# A minibinder against the transcriptional regulator MraZ

The starting design was a 68-residue minibinder with three helices, modelled against MraZ from Alphaproteobacteria.

Target sequence: MSSAVFMGNGASALDGKGRFALPISFRSVLNAHSDEPGSMLVRAEPRRKCITLFGSKQVDFFQAKADETAQIALTRGDDFDPDQAAVDFWSTIKSVTIDSGGRFTLPPAFRRLYGITDGVFIVGGGRFAQIWDPERYLAESPTNPLAVEECEMFLEELRSKREGRA

Starting binder sequence: SFSWALILDFVFILAFSLFGGGGNLPVLIRSEEDAIKYAKENKASEKEYDHMLEVFRHFKKEAEEANQ

Predicted structure:
Amino acid sequence: MSSAVFMGNGASALDGKGRFALPISFRSVLNAHSDEPGSMLVRAEPRRKCITLFGSKQVDFFQAKADETAQIALTRGDDFDPDQAAVDFWSTIKSVTIDSGGRFTLPPAFRRLYGITDGVFIVGGGRFAQIWDPERYLAESPTNPLAVEECEMFLEELRSKREGRA
Amino acid sequence: SFSWALILDFVFILAFSLFGGGGNLPVLIRSEEDAIKYAKENKASEKEYDHMLEVFRHFKKEAEEANQ
């Protein structure tokens, strides 16, 4: 794909209802990756401590890879339950729409599962981006020095607000 | 038993790693060693492990051909 990609990092505070503003560069990429502007898909990552965000046009890309995987299983003679596989995968994904104030509401279940309270750190990954609680991001020992520095600076700001030092 | 949820999660990450350009991410699957580590960390059964490696080699070849 030669279109826009999610690159760099962003950070955004959440309000009491779990609303946040997606950084402008990420919103532009999301809109380019989506059938309708102001819509995003979020996946509850079953085996990571983050949320993956992507635009609706990426569904076809992943579906093609899932189909290739199913074909490999059929060739191997593996037992394959396509209905259960579809449920197990697609039930982890939710659609979220931007509100009139330019914010997305992160669903409560996602916030609870991934320990997100008052801030998110967002990491670009090309076709997708990841949404992290900033403390959990750092706990995974990431190696990108720019992302680590930006996340630490954001976390310091959040901690200052929590302690009333702003 | 054989879990398609595990296999499809592996495929999601693998496709993201090989075709997504995700240099800023803390976990990527770009080599056979990475795939083996993923399988071990998720306690994959022998059947799941074999499937993951075949899937990895399939998509790795596809990604290399796409870069030609």

The binder's first helix lay along a surface rich in aromatic side chains, including the target's Phe61, Phe62 and Phe89, and bordered by its Arg43, Arg47 and Arg48. The following loop reached the target's Gly125 to Trp132, while the third helix ran beside the target helix spanning Lys65 to Arg76.

Nothing here was measured: the structures were predicted, and each mutation's effect was inferred from how the prediction rated the interface. Every step mutated the running best binder and was compared with it.

## Step 1: N42D and E54K

N42D with E54K came out behind in the prediction. The binder's Asp42 formed a salt bridge with the target's Arg47, replacing a hydrogen bond. At position 54, however, lysine gave up a salt bridge to the target's Arg76 and put a like charge beside it, which may have outweighed that gain.

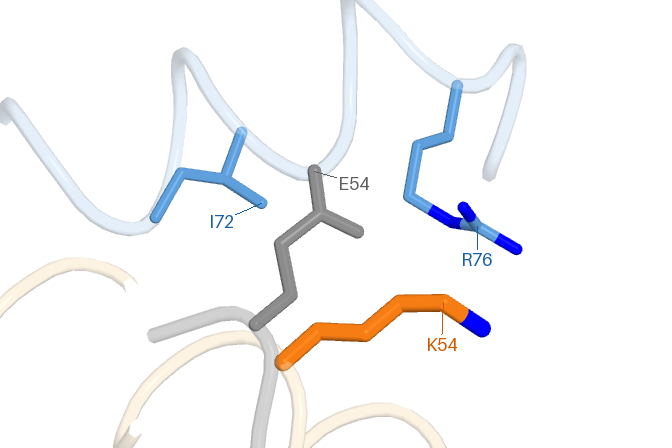
E54K near the target's Ile72 and Arg76, with the old side chain gray, the new one orange and target residues blue. The close-ups each come from a single predicted structure, whose polar contacts are dashed; the text counts only contacts that most of the models share.

## Step 2: W4P, F16Q and V27N

Together, W4P, F16Q and V27N were predicted to be beneficial, and this variant became the running best. Proline, often tolerated at the start of a helix, still met the target's Phe80 and Ala85 but lost tryptophan's contacts with target Ala73 and Asp79. The binder's Gln16 stayed against the target's Phe128 and added a hydrogen bond to its Arg48. Where valine had found no lasting partner, Asn27 hydrogen-bonded to the target's Arg48 and Glu140. These polar links plausibly helped, though no mutation was tested alone.

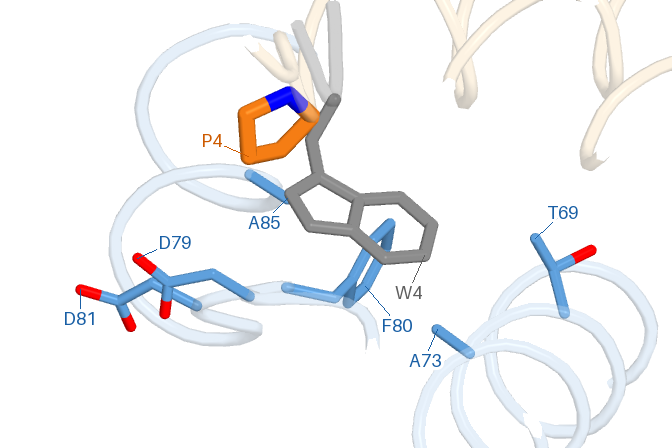
W4P with the target's Ala73, Asp79, Phe80 and Ala85.

## Step 3: N27H and D50W

The pair N27H and D50W was predicted to be neutral and was not kept. The binder's His27 retained the hydrogen bond to the target's Glu140 and reached its Trp132, but lost the backbone bond with target Arg48. Tryptophan at position 50 only grazed the target's Arg76, as aspartate had.

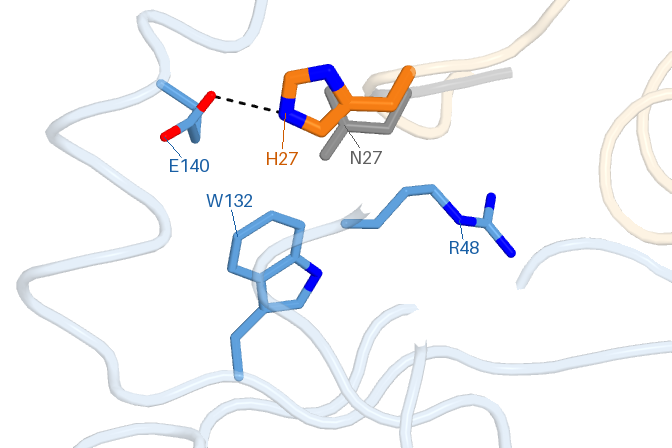
N27H with the target's Arg48, Trp132 and Glu140.

## Step 4: V11Y and F59L

With V11Y and F59L, the binder was predicted to bind much more weakly. Its Val11 had nestled among the target's Phe62, Lys65 and Thr69; tyrosine, perhaps too large for that space, lay against target Ala66, Thr69 and Ala70 instead. Leucine at position 59 touched the target's Thr69 but gave up phenylalanine's contacts with target Lys65 and Glu68.

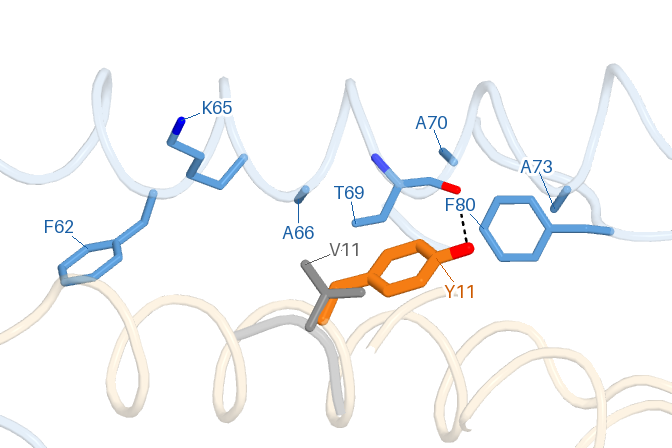
V11Y amid the target's Phe62, Lys65, Ala66, Thr69 and Ala70.

## Step 5: D9M, F12W and E54Q

Combining D9M, F12W and E54Q was computed to be highly unfavorable. The variant could not be placed reliably, so only the former contacts offered clues. The binder's Asp9 and Glu54 had formed salt bridges with the target's Arg43 and Arg76, which uncharged replacements could not reproduce. Its Phe12 had been enclosed by residues including the target's Phe54, Phe62 and Phe89, possibly leaving no room for tryptophan.

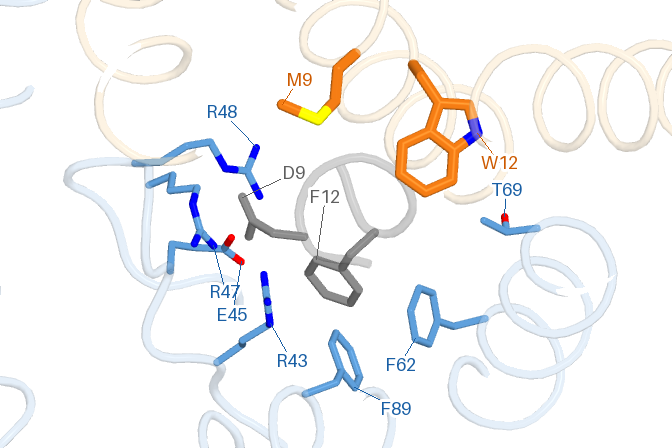
F12W and D9M, overlaid on the earlier design's pose, near the target's Arg43, Arg47, Phe62 and Phe89.

## Step 6: I13M, L25F and H58Y

I13M, L25F and H58Y left the predicted affinity essentially unchanged and were dropped. The binder's Met13 rested on the target's Arg48 as isoleucine had, and its Phe25 covered much the same patch as leucine, around target Val123 and Gln130. Tyrosine at position 58 stayed against the target's Glu68 and Ile72 without histidine's hydrogen bond.

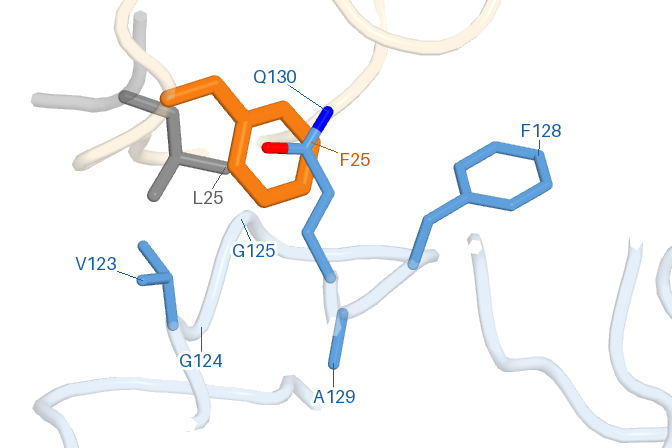
L25F with the target's Val123, Gly125, Phe128 and Gln130.

## Step 7: N27F, Y38F and V55I

The prediction put N27F, Y38F and V55I about level with the running best, which was retained. The binder's Phe27 lost the hydrogen bond to the target's Glu140 but gained contact with its Trp132, perhaps an even trade. The conservative changes at positions 38 and 55 preserved contacts with the target's Arg47 and Ile72, respectively.

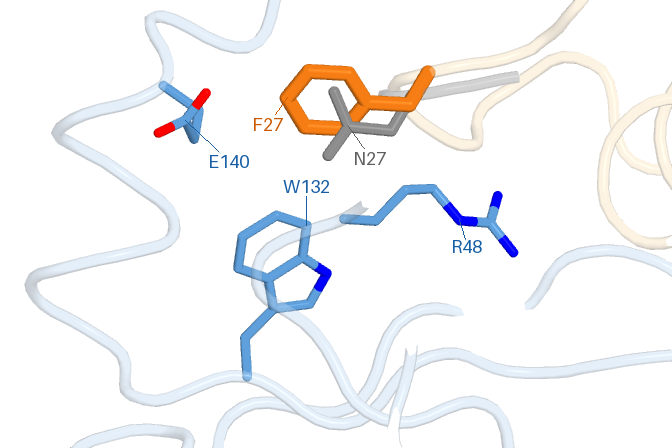
N27F with the target's Arg48, Trp132 and Glu140.

## Step 8: A15T and E62Q

A15T and E62Q were jointly expected to enhance affinity, and both were carried forward. Alanine had hardly reached the target's Phe61 and Lys65, whereas the larger threonine settled against them and the target's Phe62. The binder's Glu62 had paired with the target's Lys65 but sat near its negatively charged Glu68; glutamine hydrogen-bonded to both. A better fit, relief of repulsion, or both could account for the result.

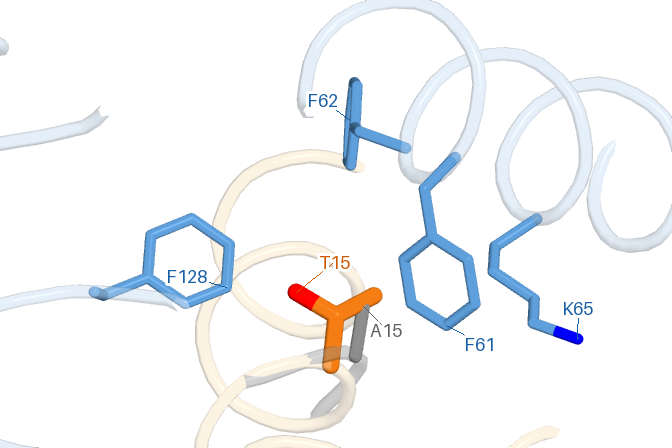
A15T with the target's Phe61, Phe62, Lys65 and Phe128.

## Step 9: P4R and G22E

The variant carrying P4R and G22E was predicted to bind more weakly. The binder's Arg4 kept proline's partners and added a hydrogen bond to the backbone of the target's Asp79. Its Glu22, however, lost glycine's backbone bond with the target's Gly125. The loop may have needed a conformation that only glycine adopts easily.

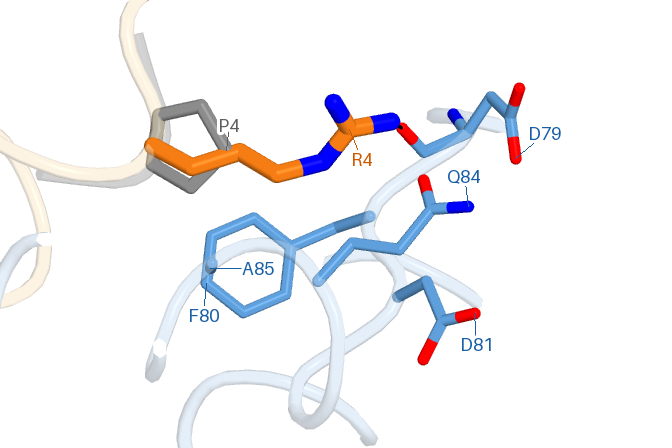
P4R with the target's Asp79, Phe80 and Ala85.

## Step 10: L6Y, V11K and G22A

L6Y, V11K and G22A came out far behind in the prediction, with no trustworthy model of the complex. The binder's Leu6 had leaned on the target's Arg47, and its Gly22 had bonded to the target's Gly125. Lysine at position 11 would have brought positive charge into valine's snug site beside the target's Lys65, a plausible but unconfirmed cause.

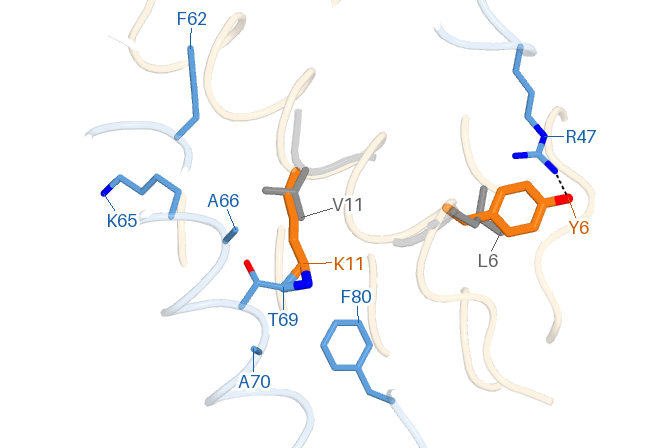
V11K and L6Y with the target's Arg47, Phe62, Lys65 and Thr69.

## Step 11: A5K, L8T and N27Y

A5K, L8T and N27Y were expected to reduce affinity sharply. The binder's Lys5 stayed against the target's Asp88, and its Tyr27 kept the hydrogen bond to target Glu140. Threonine at position 8 met only the target's Phe89, where leucine had touched its Phe62, Ala66, Phe80 and Ala85. That was the most visible loss, but the contacts did not establish it as the cause.

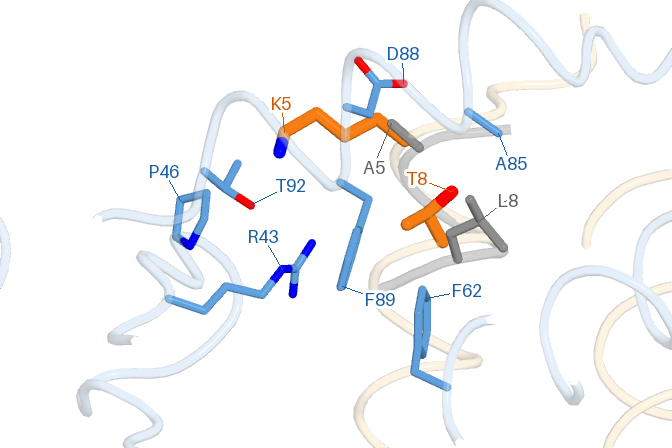
L8T and A5K with the target's Phe62, Ala85, Asp88 and Phe89.

## Step 12: D9S and N42L

Introducing D9S and N42L was predicted to be strongly deleterious, and the binding mode became uncertain. The binder's Asp9 had formed salt bridges with the target's Arg43 and Arg47, and its Asn42 had also rested on that Arg47. Serine and leucine left these arginines without a countercharge there, which probably contributed.

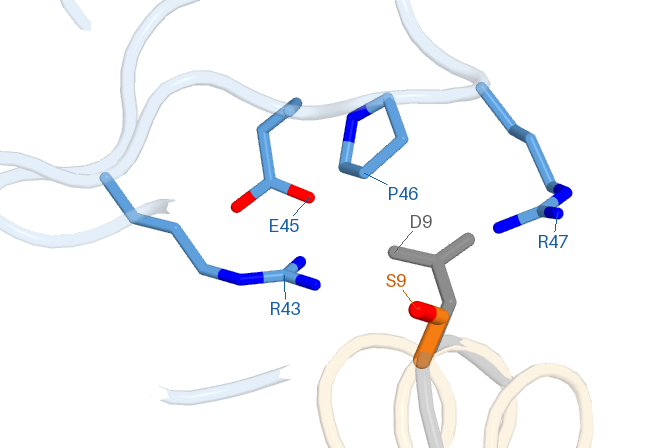
D9S, overlaid on the earlier design's pose, with the target's Arg43, Glu45, Pro46 and Arg47.

## Step 13: H51L

H51L alone was computed to be favorable and gave the new running best. Like histidine, leucine lay against the target's Ala73 and Arg76, although it no longer met target Ile72. No added contact explained the gain; a nonpolar side chain may simply have suited the alanine and the arginine's hydrocarbon stem better.

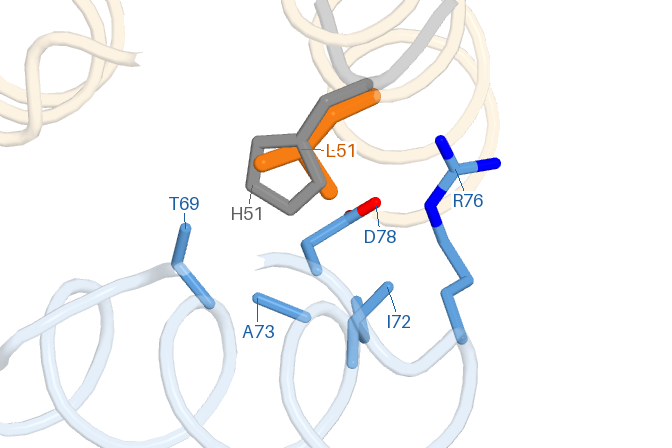
H51L with the target's Ile72, Ala73, Arg76 and Asp78.

## Step 14: F2W, Q16L and E54F

F2W, Q16L and E54F were predicted to be deleterious as a set. The binder's Trp2 kept phenylalanine's contacts with the target's Asp78, Asp79 and Phe80 and added a hydrogen bond to that Asp79. Leucine at position 16 lost the hydrogen bond to the target's Arg48, and phenylalanine at 54 lost the salt bridge to its Arg76. Stripping these arginines of polar partners was a likely cost.

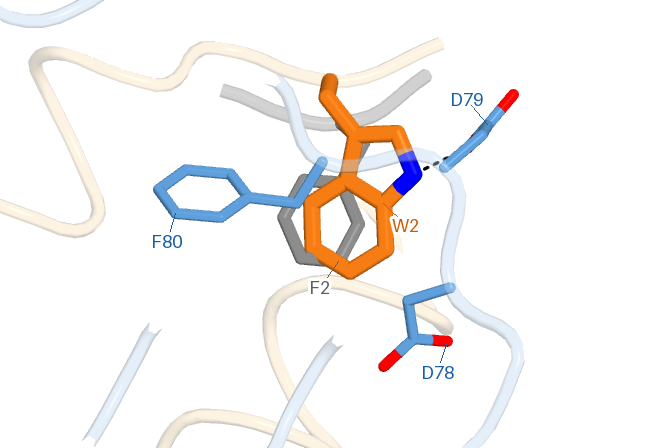
F2W with the target's Asp78, Asp79 and Phe80.

## Step 15: L6Y and E54F

Pairing L6Y with E54F was expected to reduce affinity. Tyrosine took over leucine's place against the target's Arg47. The binder's new Phe54 touched the target's Ile72 and Arg76, as glutamate had, but could not form the salt bridge. This suggested that charge mattered here beyond simple contact.

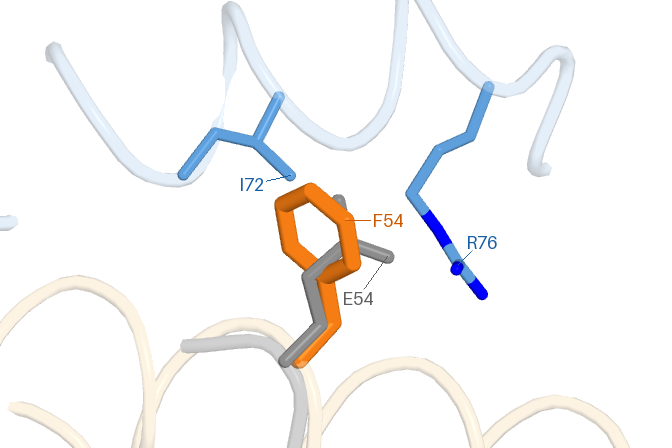
E54F with the target's Ile72 and Arg76.

## Step 16: F2H, V11N and F59L

The combination of F2H, V11N and F59L was computed to be very unfavorable. The binder's His2 largely withdrew from the target loop around Asp79, and its Leu59 only brushed the target's Lys65 and Glu68. Asparagine at position 11 hydrogen-bonded to the target's Thr69 but lost valine's contact with its Phe62. All these changes thinned nonpolar contact, so any could have contributed.

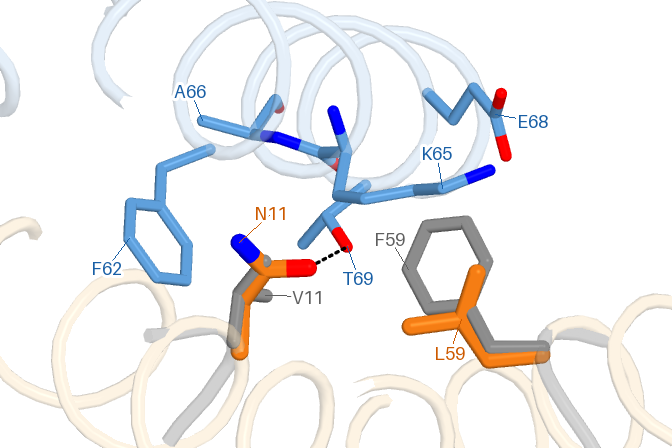
V11N and F59L with the target's Phe62, Lys65, Glu68 and Thr69.

## Step 17: D9K

On its own, D9K was predicted to bind far more weakly. Aspartate had formed a salt bridge with the target's Arg43 and lain against its Arg47. Lysine made only glancing contacts, even with the target's oppositely charged Glu45. Together with the methionine and serine variants, this suggested that the arginines called for a negative charge here.

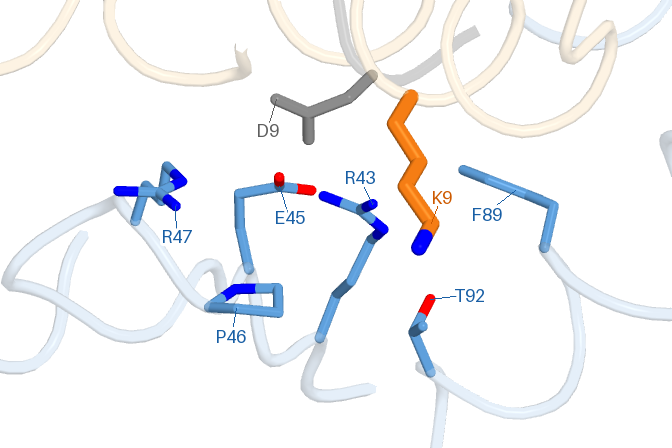
D9K with the target's Arg43, Glu45, Arg47 and Phe89.

## Step 18: A5K, F19E and L51E

A5K, F19E and L51E fell well behind in the prediction. The binder's Glu19 formed a salt bridge with the target's Arg127 but lost phenylalanine's contacts with target Phe61 and Lys65. Its Glu51 brought a like charge near the target's Asp78. The binder's N-terminus also shifted: Lys5 met the target's Phe80 instead of Asp88, and Phe2 came away from the target. The blame could not be apportioned.

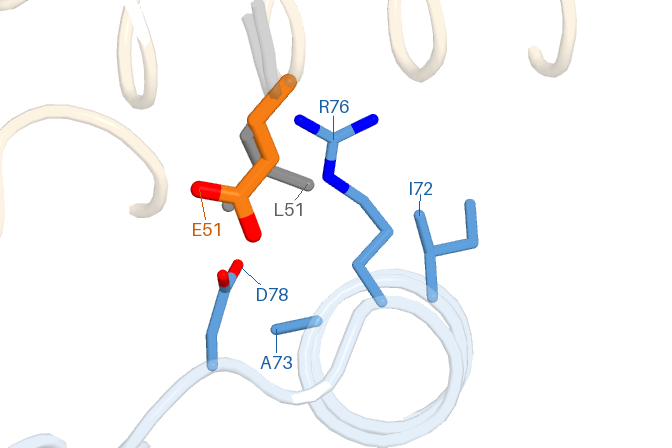
L51E with the target's Ile72, Ala73, Arg76 and Asp78.

## Step 19: L8S

L8S was predicted to be neutral, so leucine was retained. Leucine had touched the target's Phe62, Ala66, Phe80, Ala85 and Phe89, while serine scarcely reached that surface. The contacts did not explain this tolerance, which cautioned against blaming step 11 on the loss of leucine alone.

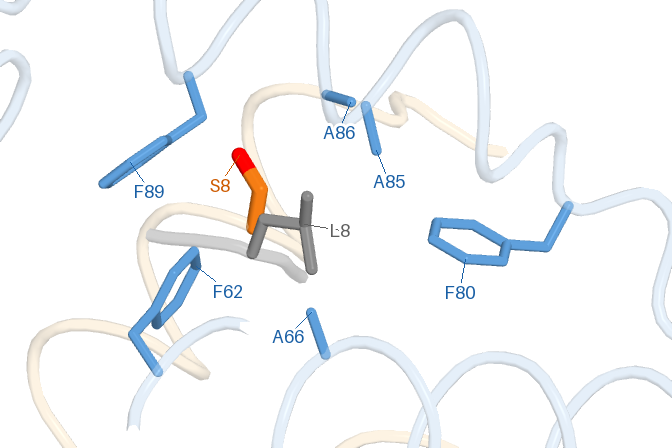
L8S with the target's Phe62, Ala66, Phe80, Ala85 and Phe89.

## The final design

The best design overall came from step 13 and carried W4P, A15T, F16Q, V27N, H51L and E62Q. It came out far ahead of the start in the prediction, with a confidently modelled interface.

Final binder sequence: SFSPALILDFVFILTQSLFGGGGNLPNLIRSEEDAIKYAKENKASEKEYDLMLEVFRHFKKQAEEANQ

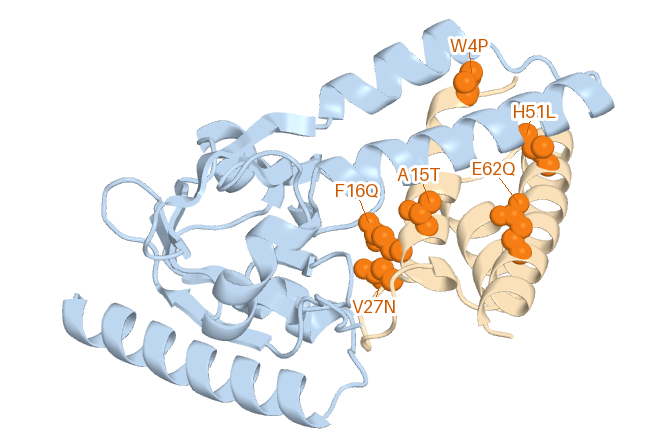
The final complex, with the target pale blue, the binder pale orange and side chains that differ from the start as orange spheres.

## What the predictions favored against MraZ

The predictions favored a first helix fitted closely to the target's aromatic surface, with phenylalanine at binder positions 12 and 19, a compact nonpolar valine at 11 and threonine at 15. The binder's Phe2 and Phe59 extended this contact. Support for these choices came from combined mutations, whereas Leu8, despite its central location, could be changed to serine alone at no evident cost.

Around that surface, the predictions favored partners for the target's arginines: above all the binder's Asp9 for Arg43, and probably its Glu54 for Arg76 and Gln16 for Arg48. They also favored leucine over histidine at binder position 51, and appeared to prefer uncharged glutamine at 62, between the target's Lys65 and Glu68. Position 27 accepted asparagine, histidine or phenylalanine in the combinations tried.

The clearest thing to avoid was a positive charge at binder position 9. Variants also fared poorly in the predictions when they put bulky or polar side chains at 11, removed the acid at 54, shrank Phe59 or replaced the loop's Gly22, although none of these changes was tested alone.